Designing a nanobody against an ANR family regulator

The target is an ANR family transcriptional regulator from Budvicia aquatica: MMSQRVLTWSGSNYSELARVAAEKERAHDWVEAITQWEQAAYMAKFPENRAWATARAEACRHRCAQTRRGLT

The starting binder is a nanobody: QVQLVESGGGLVQAGDSLRVSCAGSGFTSRNMVVGWFRQAPGKEREFVASIIYGGFAKYADSVRGRFTISRDNAESMMYLQMNSLKPEDTAVYYCAALRLRYSSSPGESGYKYWGQGTQVTVSS

Backbone model:
Amino acid sequence: MMSQRVLTWSGSNYSELARVAAEKERAHDWVEAITQWEQAAYMAKFPENRAWATARAEACRHRCAQTRRGLT
Amino acid sequence: QVQLVESGGGLVQAGDSLRVSCAGSGFTSRNMVVGWFRQAPGKEREFVASIIYGGFAKYADSVRGRFTISRDNAESMMYLQMNSLKPEDTAVYYCAALRLRYSSSPGESGYKYWGQGTQVTVSS
Repeated sequence: MMSQRVLTWSGSNYSELARVAAEKERAHDWVEAITQWEQAAYMAKFPENRAWATARAEACRHRCAQTRRGLT
Repeated sequence: QVQLVESGGGLVQAGDSLRVSCAGSGFTSRNMVVGWFRQAPGKEREFVASIIYGGFAKYADSVRGRFTISRDNAESMMYLQMNSLKPEDTAVYYCAALRLRYSSSPGESGYKYWGQGTQVTVSS
């Protein structure tokens, strides 16, 4: 059991953070999605992943702002 | 407002362990990355380690496997456990923090909040 978890590649930090961010985004939990995408971007080792996570965070910010404008 | 205060520095012998601490007023924010930098006399300040709210950490290659960063979000504390210390680890260690939303860079220039530093000296 322990050896299988040790065999999981540690570079999955981005993957785990991005997975959670995408789940929050799909659920329209915009504040949490923004937070998780920003953390994913910080942990990303590859420029492509950092750019993607940054773009997703910005998209979630726009969605969050739209929801607030629609309150009244 | 984020304020950072380091403690726990001192003089130790090569091979010893030492833990430095940082108390911060903003550590509980989910968008704060907190970390350690160090500066030896006559050298540029260098990154040592950082940790995000969720507990994932980055380390400089020179300290990987010897140093461990941790954070206690509830107590607004961050720690750096330094094992197997070497004379080249001698430096002033600075606690630093970065807000992800306002930073386009994960490097030193993105860290806007800094403590006063704590001296760590490792004798040979």

The site is a helical surface where target L17, Y42 and M43 lie near the polar Q39 and the acidic E32 and E38. All structures and effects on binding here are computed predictions, not measurements. Numbering runs sequentially along each chain, without an antibody scheme. Mutations are always in the binder, and each variant is compared with its parent sequence, the best design so far.

R30 in CDR1 forms a salt bridge with target E32, while in CDR3, L98 grazes target Y42 and L100 rests against target E38, Q39 and Y42. Do R30H, L98I and L100Q hurt or help binding? They are predicted to hurt badly. No reliable pose emerges, though losing both a charge pair and a nonpolar contact is a plausible cause.

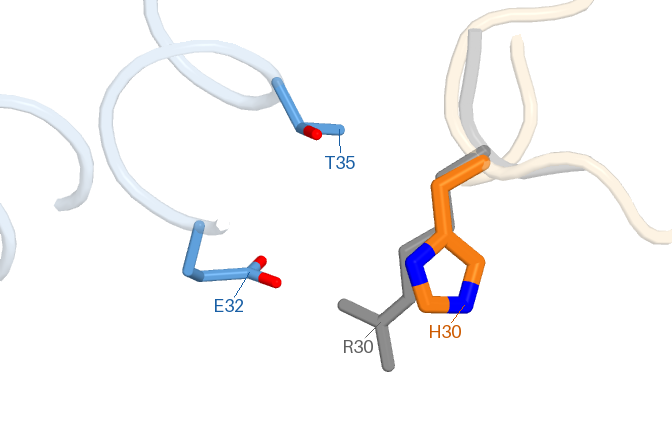
R30H is overlaid on the parent's pose near target E32 and T35, with the old side chain gray, the new one orange and target residues blue. Throughout, dashed lines are the polar contacts of just the one model drawn; some don't hold up in repeat predictions, and the text doesn't count them.

S50 in CDR2 hydrogen bonds to target Y42. What does S50I do to the interaction, together with R30K at the salt bridge and L100M in CDR3? The modelled interaction loosens greatly, leaving the binder's placement uncertain. Lysine keeps the charge and methionine stays nonpolar, but isoleucine cannot replace serine's hydroxyl, which may contribute.

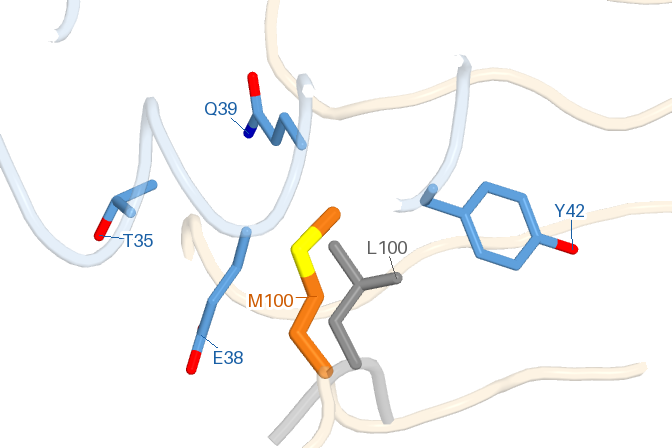
L100M is shown with target T35, E38, Q39 and Y42.

I52 and F56 in CDR2 both cover target L17 and M43, and Y111 in CDR3 hydrogen bonds to target Y42. What happens to affinity with I52T, F56P and Y111H? Predicted affinity falls. There is no dependable pose to inspect, but smaller CDR2 side chains probably cover the nonpolar patch less well.

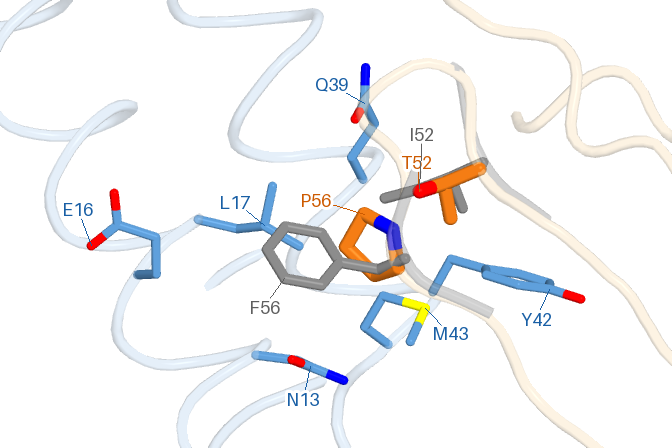
I52T and F56P are overlaid on the parent's pose near target L17, Y42 and M43.

S104 and E108 in CDR3 have no lasting target contact. Do S104T and E108P, with Y111F at the hydrogen bond to target Y42, leave binding unchanged? No, predicted binding goes up, and this variant becomes the parent sequence. T104 brushes target R50, F111 brushes target Y42, and P108 stays clear. The hydroxyl of binder Y111 seems dispensable, but these faint contacts do not explain the gain.

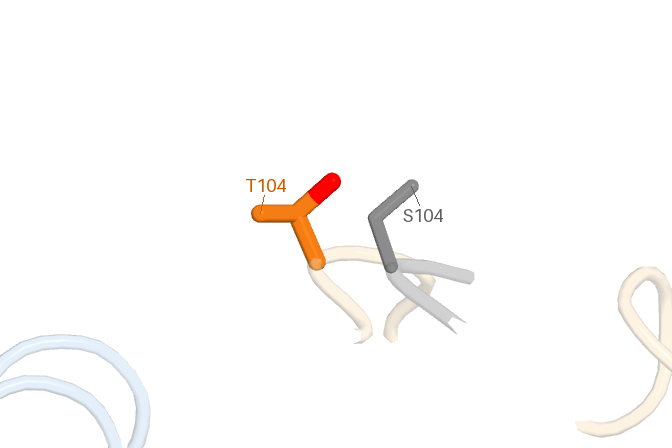
S104T is shown with no target residue close enough to draw.

In CDR1, N31 lightly touches target E38 and M32 has no steady partner, while G54 in CDR2 skims target Q39. Are N31K, M32Y and G54N tolerated without loss of affinity? Yes, computed affinity is about the same, so the parent sequence stays. K31 and Y32 make no stable contact and N54 only grazes target L17 and Q39, suggesting that these positions are peripheral.

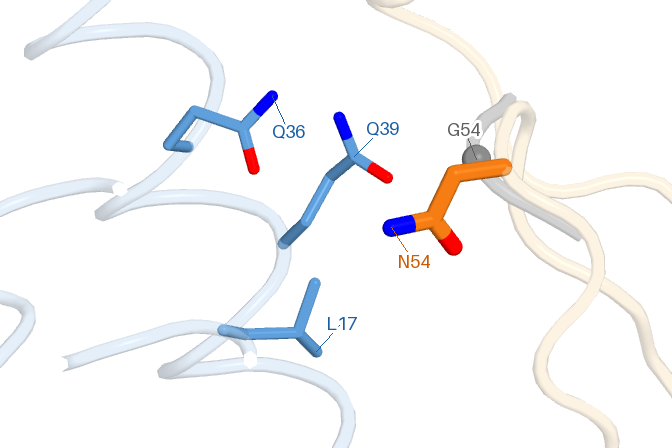
G54N is shown with target L17, Q36 and Q39.

Are N31K and G54N without M32Y a good or bad idea for binding? Neither, really, as predicted binding holds steady. K31 now forms a salt bridge with target E38, but binder R101 approaches the similarly positive target R61, possibly offsetting it.

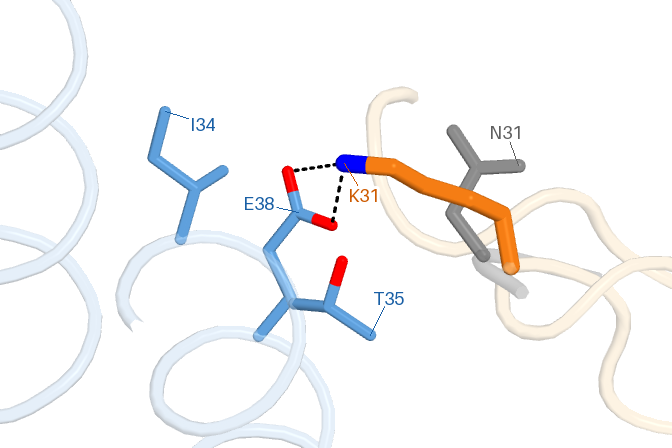
N31K is shown with target I34, T35 and E38.

Binder I52 nestles among target L17, Q39, Y42 and M43, and binder G54 and L100 also reach that glutamine. Do I52T, G54V and L100I hurt or help? They severely hurt predicted binding, and no trustworthy pose remains. All three new side chains branch next to the backbone, which may fit this surface poorly.

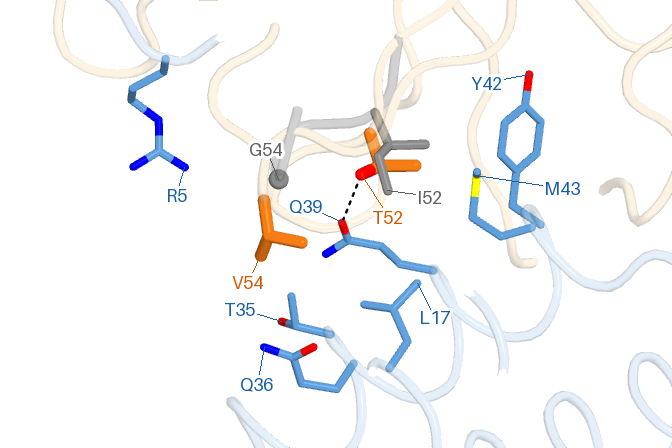
I52T and G54V are shown with target L17, Q39, Y42 and M43.

K58 in CDR2 lies against target Y42 and M43 and hydrogen bonds to that tyrosine's backbone, while binder T104 and F111 make only glancing contacts. What do K58R, T104S and F111D do to the interaction? It is predicted to loosen sharply, with no clear pose. A carboxylate beside the target's tyrosine ring may be costly, as may the bulkier arginine.

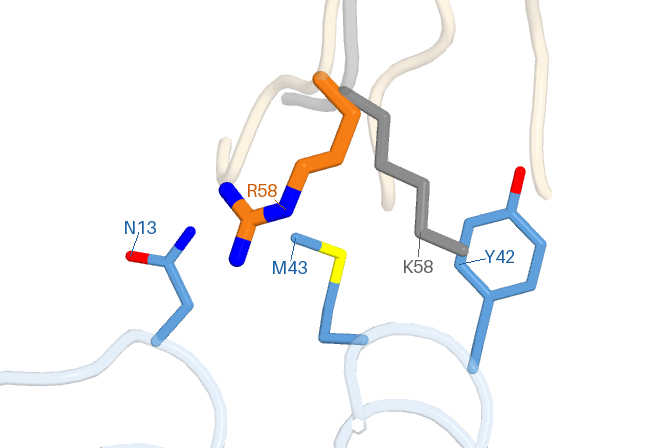
K58R is overlaid on the parent's pose near target N13, Y42 and M43.

Binder N31 grazes target E38, and K112 in CDR3 has no steady contact. What happens to affinity with N31K and K112D? Computed affinity holds steady, and the parent sequence is kept. D112 stays off the target and K31 again pairs with target E38, perhaps gaining little because water competes for both charges.

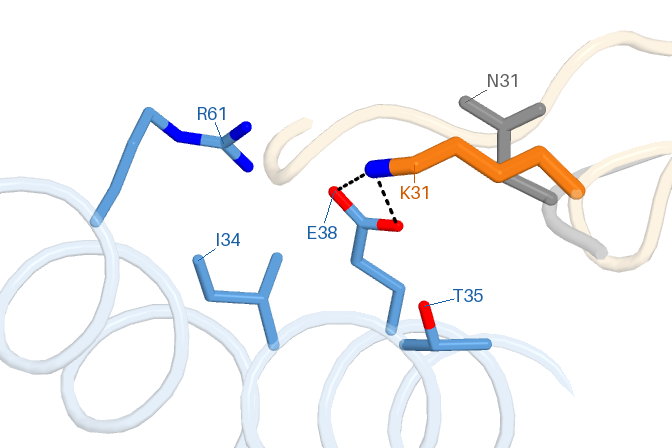
N31K is shown with target I34, T35, E38 and R61.

Binder M32 lacks a target partner, and G54 just reaches target Q39. Do M32Y and G54N leave binding unchanged? Yes, predicted binding is essentially unchanged, and neither is adopted here. Y32 finds no partner, and N54 touches target L17, Q36 and Q39, probably too lightly to matter.

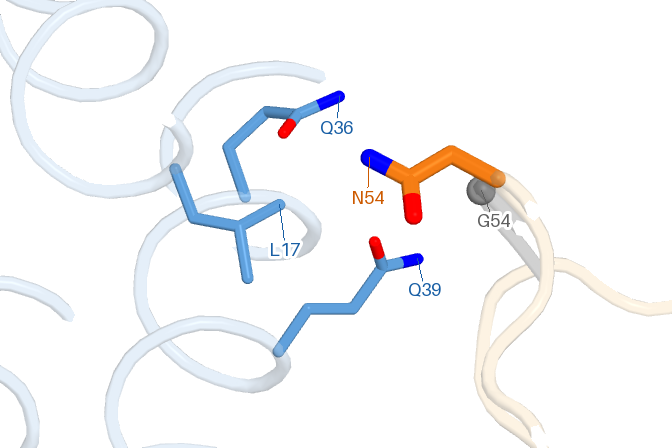
G54N is shown beside target L17, Q36 and Q39.

In this parent sequence, L98 and L100 both press on target Y42, L100 also meets target E38 and Q39, and T104 brushes target R50. Are L98I, L100T and T104E tolerated? No, predicted affinity drops. The pose shifts, I98 and E104 lose touch, and T100 keeps only target E38. Binder R101 settles against that glutamate, close to the positive target R61. Uncovering the target's tyrosine is a likely cost.

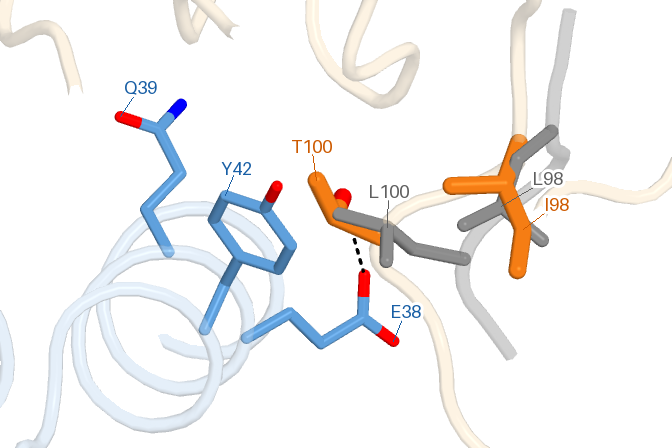
L100T and L98I are shown with target E38, Q39 and Y42.

Neither M32 in CDR1 nor Y59 in CDR2 steadily touches the target. Are M32Y and Y59K a good or bad idea? Neither, since modelled binding stays level, and the parent sequence stands. The pose moves, but both new side chains remain outside the interface, which may explain the tolerance.

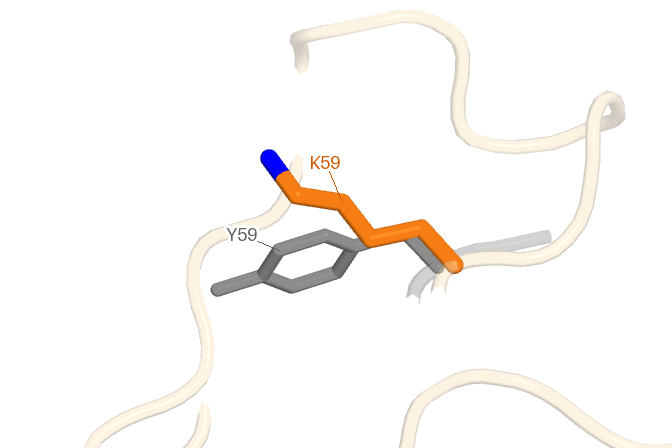
Y59K is shown with no target residue near enough to draw.

Binder F56 covers target N13, E16, L17 and M43, while in CDR3, Y102 has no steady contact and F111 grazes target Y42. Do F56Y, Y102R and F111Y hurt or help? They are predicted to hurt binding. Y111 regains its hydrogen bond and R102 forms a salt bridge with target E58, but R102 also nears target R61, and Y56 loses target E16. Repulsion and the cost of stripping water from polar groups may outweigh the new bonds.

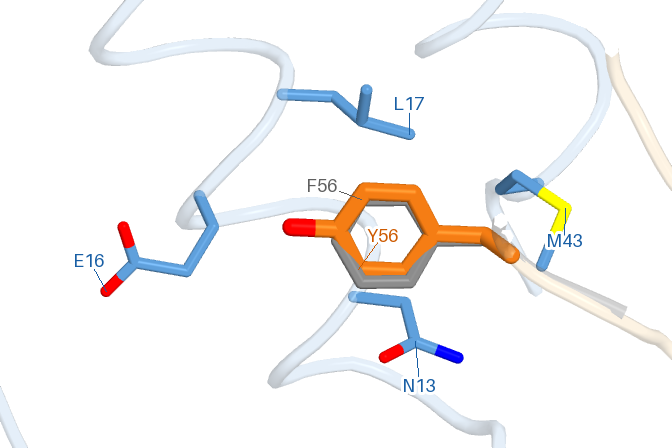
F56Y is shown with target N13, E16, L17 and M43.

Binder S50 and L100 both engage target Y42. What do S50Y and L100G do to the interaction? The computed interaction becomes far looser, with no convincing pose. Tyrosine probably crowds the space that serine fits, while glycine removes leucine's packing surface.

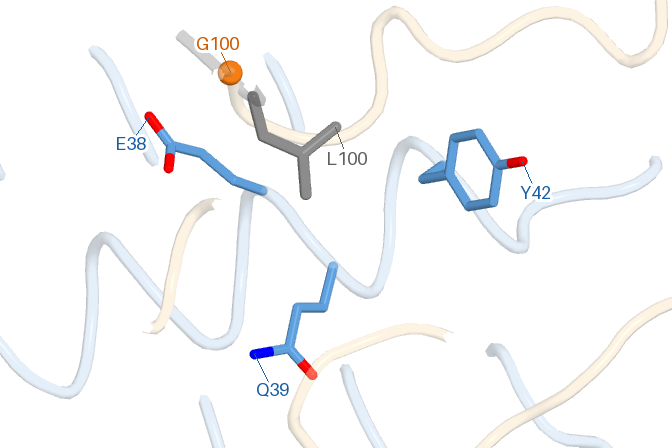
L100G is overlaid on the parent's pose near target E38, Q39 and Y42.

S29 and M32 in CDR1 lack stable contacts, and binder G54 skims target Q39. What happens to affinity with S29F, M32Y and G54N? Predicted affinity rises, and all three enter the parent sequence. In a shifted pose, Y32 brushes target Q39 and N54 brushes target L17. Binder N31 gains a hydrogen bond to target T35, and binder V33 and S50 gain packing against target Q39 and Y42, respectively. Meanwhile, binder F56 releases target M43 and binder L100 releases target Q39.

Because M32Y and G54N were neutral on the same parent, S29F appears to make the difference in this combination. F29 has no steady target contact, so it may act by reshaping the loop.

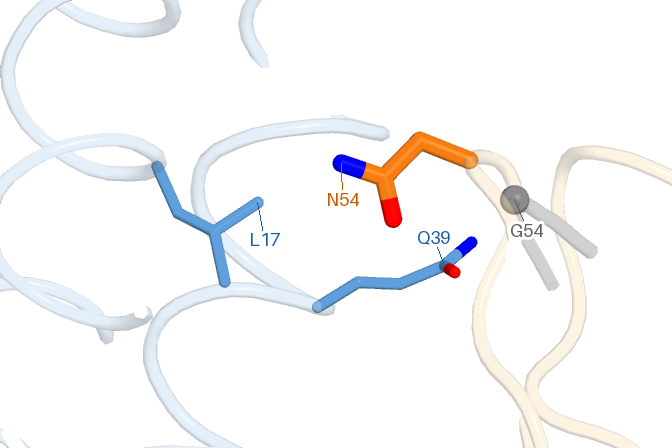
G54N is shown with target L17 and Q39.

Binder R30 still pairs with target E32, I52 sits among target L17, Q39, Y42 and M43, and A57 in CDR2 grazes target V6 and M43. Do R30H, I52L and A57F leave binding unchanged? No, predicted binding goes down steeply. H30 lacks the salt bridge, L52 misses target L17, and F57 leans on target T8. The pose shifts, trading the recent gains at binder N31, V33 and S50 for contacts with target Q39 and M43. These apparently cannot repay the losses.

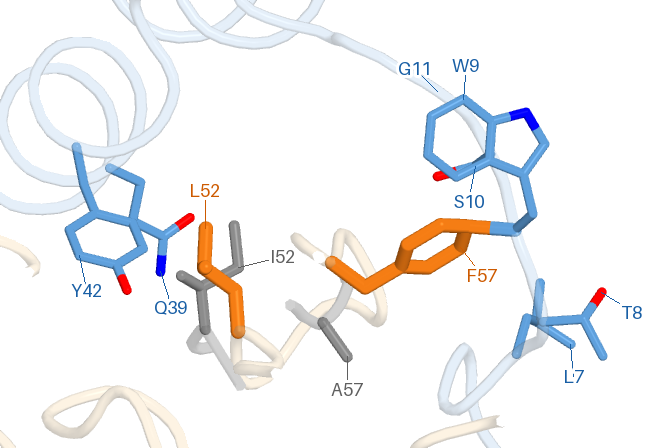
I52L and A57F are shown with target T8, W9, Q39 and Y42.

Binder I52 and K58 both lie against target Y42 and M43, and L100 now meets target E38 and A41. Are I52T, K58L and L100F tolerated? No, much of the predicted affinity is lost, and the pose is unresolved. Possible causes include reduced packing by threonine, the loss of lysine's hydrogen bond and crowding by phenylalanine.

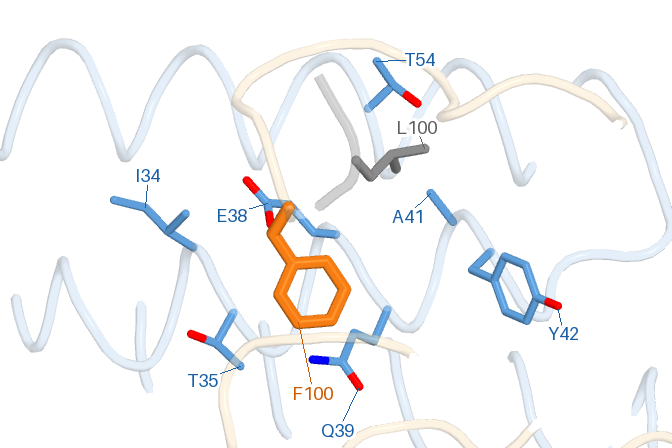
L100F is overlaid on the parent's pose near target E38, A41 and Y42.

Binder N31 now hydrogen bonds to target T35 and, through its backbone, to target Q39, while binder K112 remains unengaged. Are N31K and K112D a good or bad idea here? A good idea, as predicted affinity rises, and both are kept. The pose shifts, K31 retains only the backbone bond, and D112 has no steady contact. The contacts do not explain the gain, but the same pair was neutral earlier, so its effect seems to depend on the parent sequence.

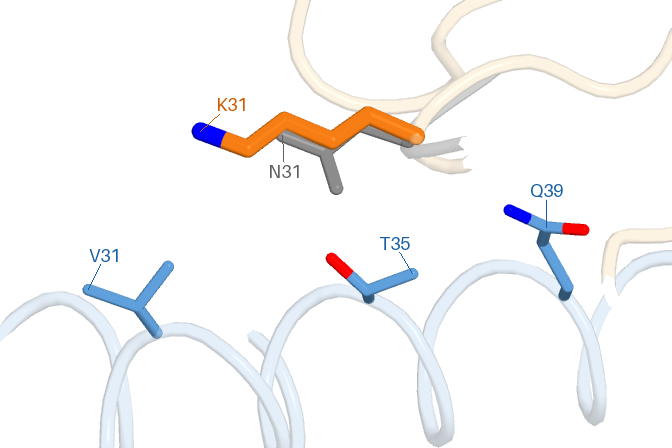
N31K is shown with target V31, T35 and Q39.

This variant is the best overall, with a confidently modelled interface and far better predicted binding than the start. It carries S29F, N31K, M32Y, G54N, S104T, E108P, Y111F and K112D: QVQLVESGGGLVQAGDSLRVSCAGSGFTFRKYVVGWFRQAPGKEREFVASIIYNGFAKYADSVRGRFTISRDNAESMMYLQMNSLKPEDTAVYYCAALRLRYSTSPGPSGFDYWGQGTQVTVSS

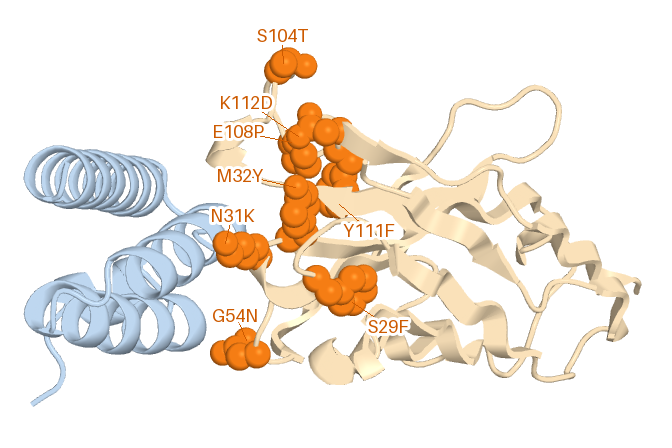
The final complex shows the target in pale blue and the binder in pale orange, with side chains that differ from the start as orange spheres.

The predictions favor a binder that surrounds target Y42, using nonpolar V33, I52, L98 and F111, a small hydrogen-bonding S50, and K58 reaching the target backbone. Binder I52 and the aromatic F56 cover target L17, while the backbones of binder R30, K31 and Y53 hydrogen bond to target Q39. Positive side chains suit the acidic residues, with binder R30 pairing with target E32 and binder R99 with target E38, against which binder L100 also rests.

The predictions disfavor every tested combination that replaces binder R30, S50, I52, F56, K58, L98 or L100, although none of these changes is tested alone. They argue against shrinking, crowding or adding charge to the packing around target Y42, and against assuming that an extra salt bridge helps, especially if positive charge ends up near target R61. They favor keeping that core and varying the loop positions around it, including retrying neutral mutations once the parent sequence has changed.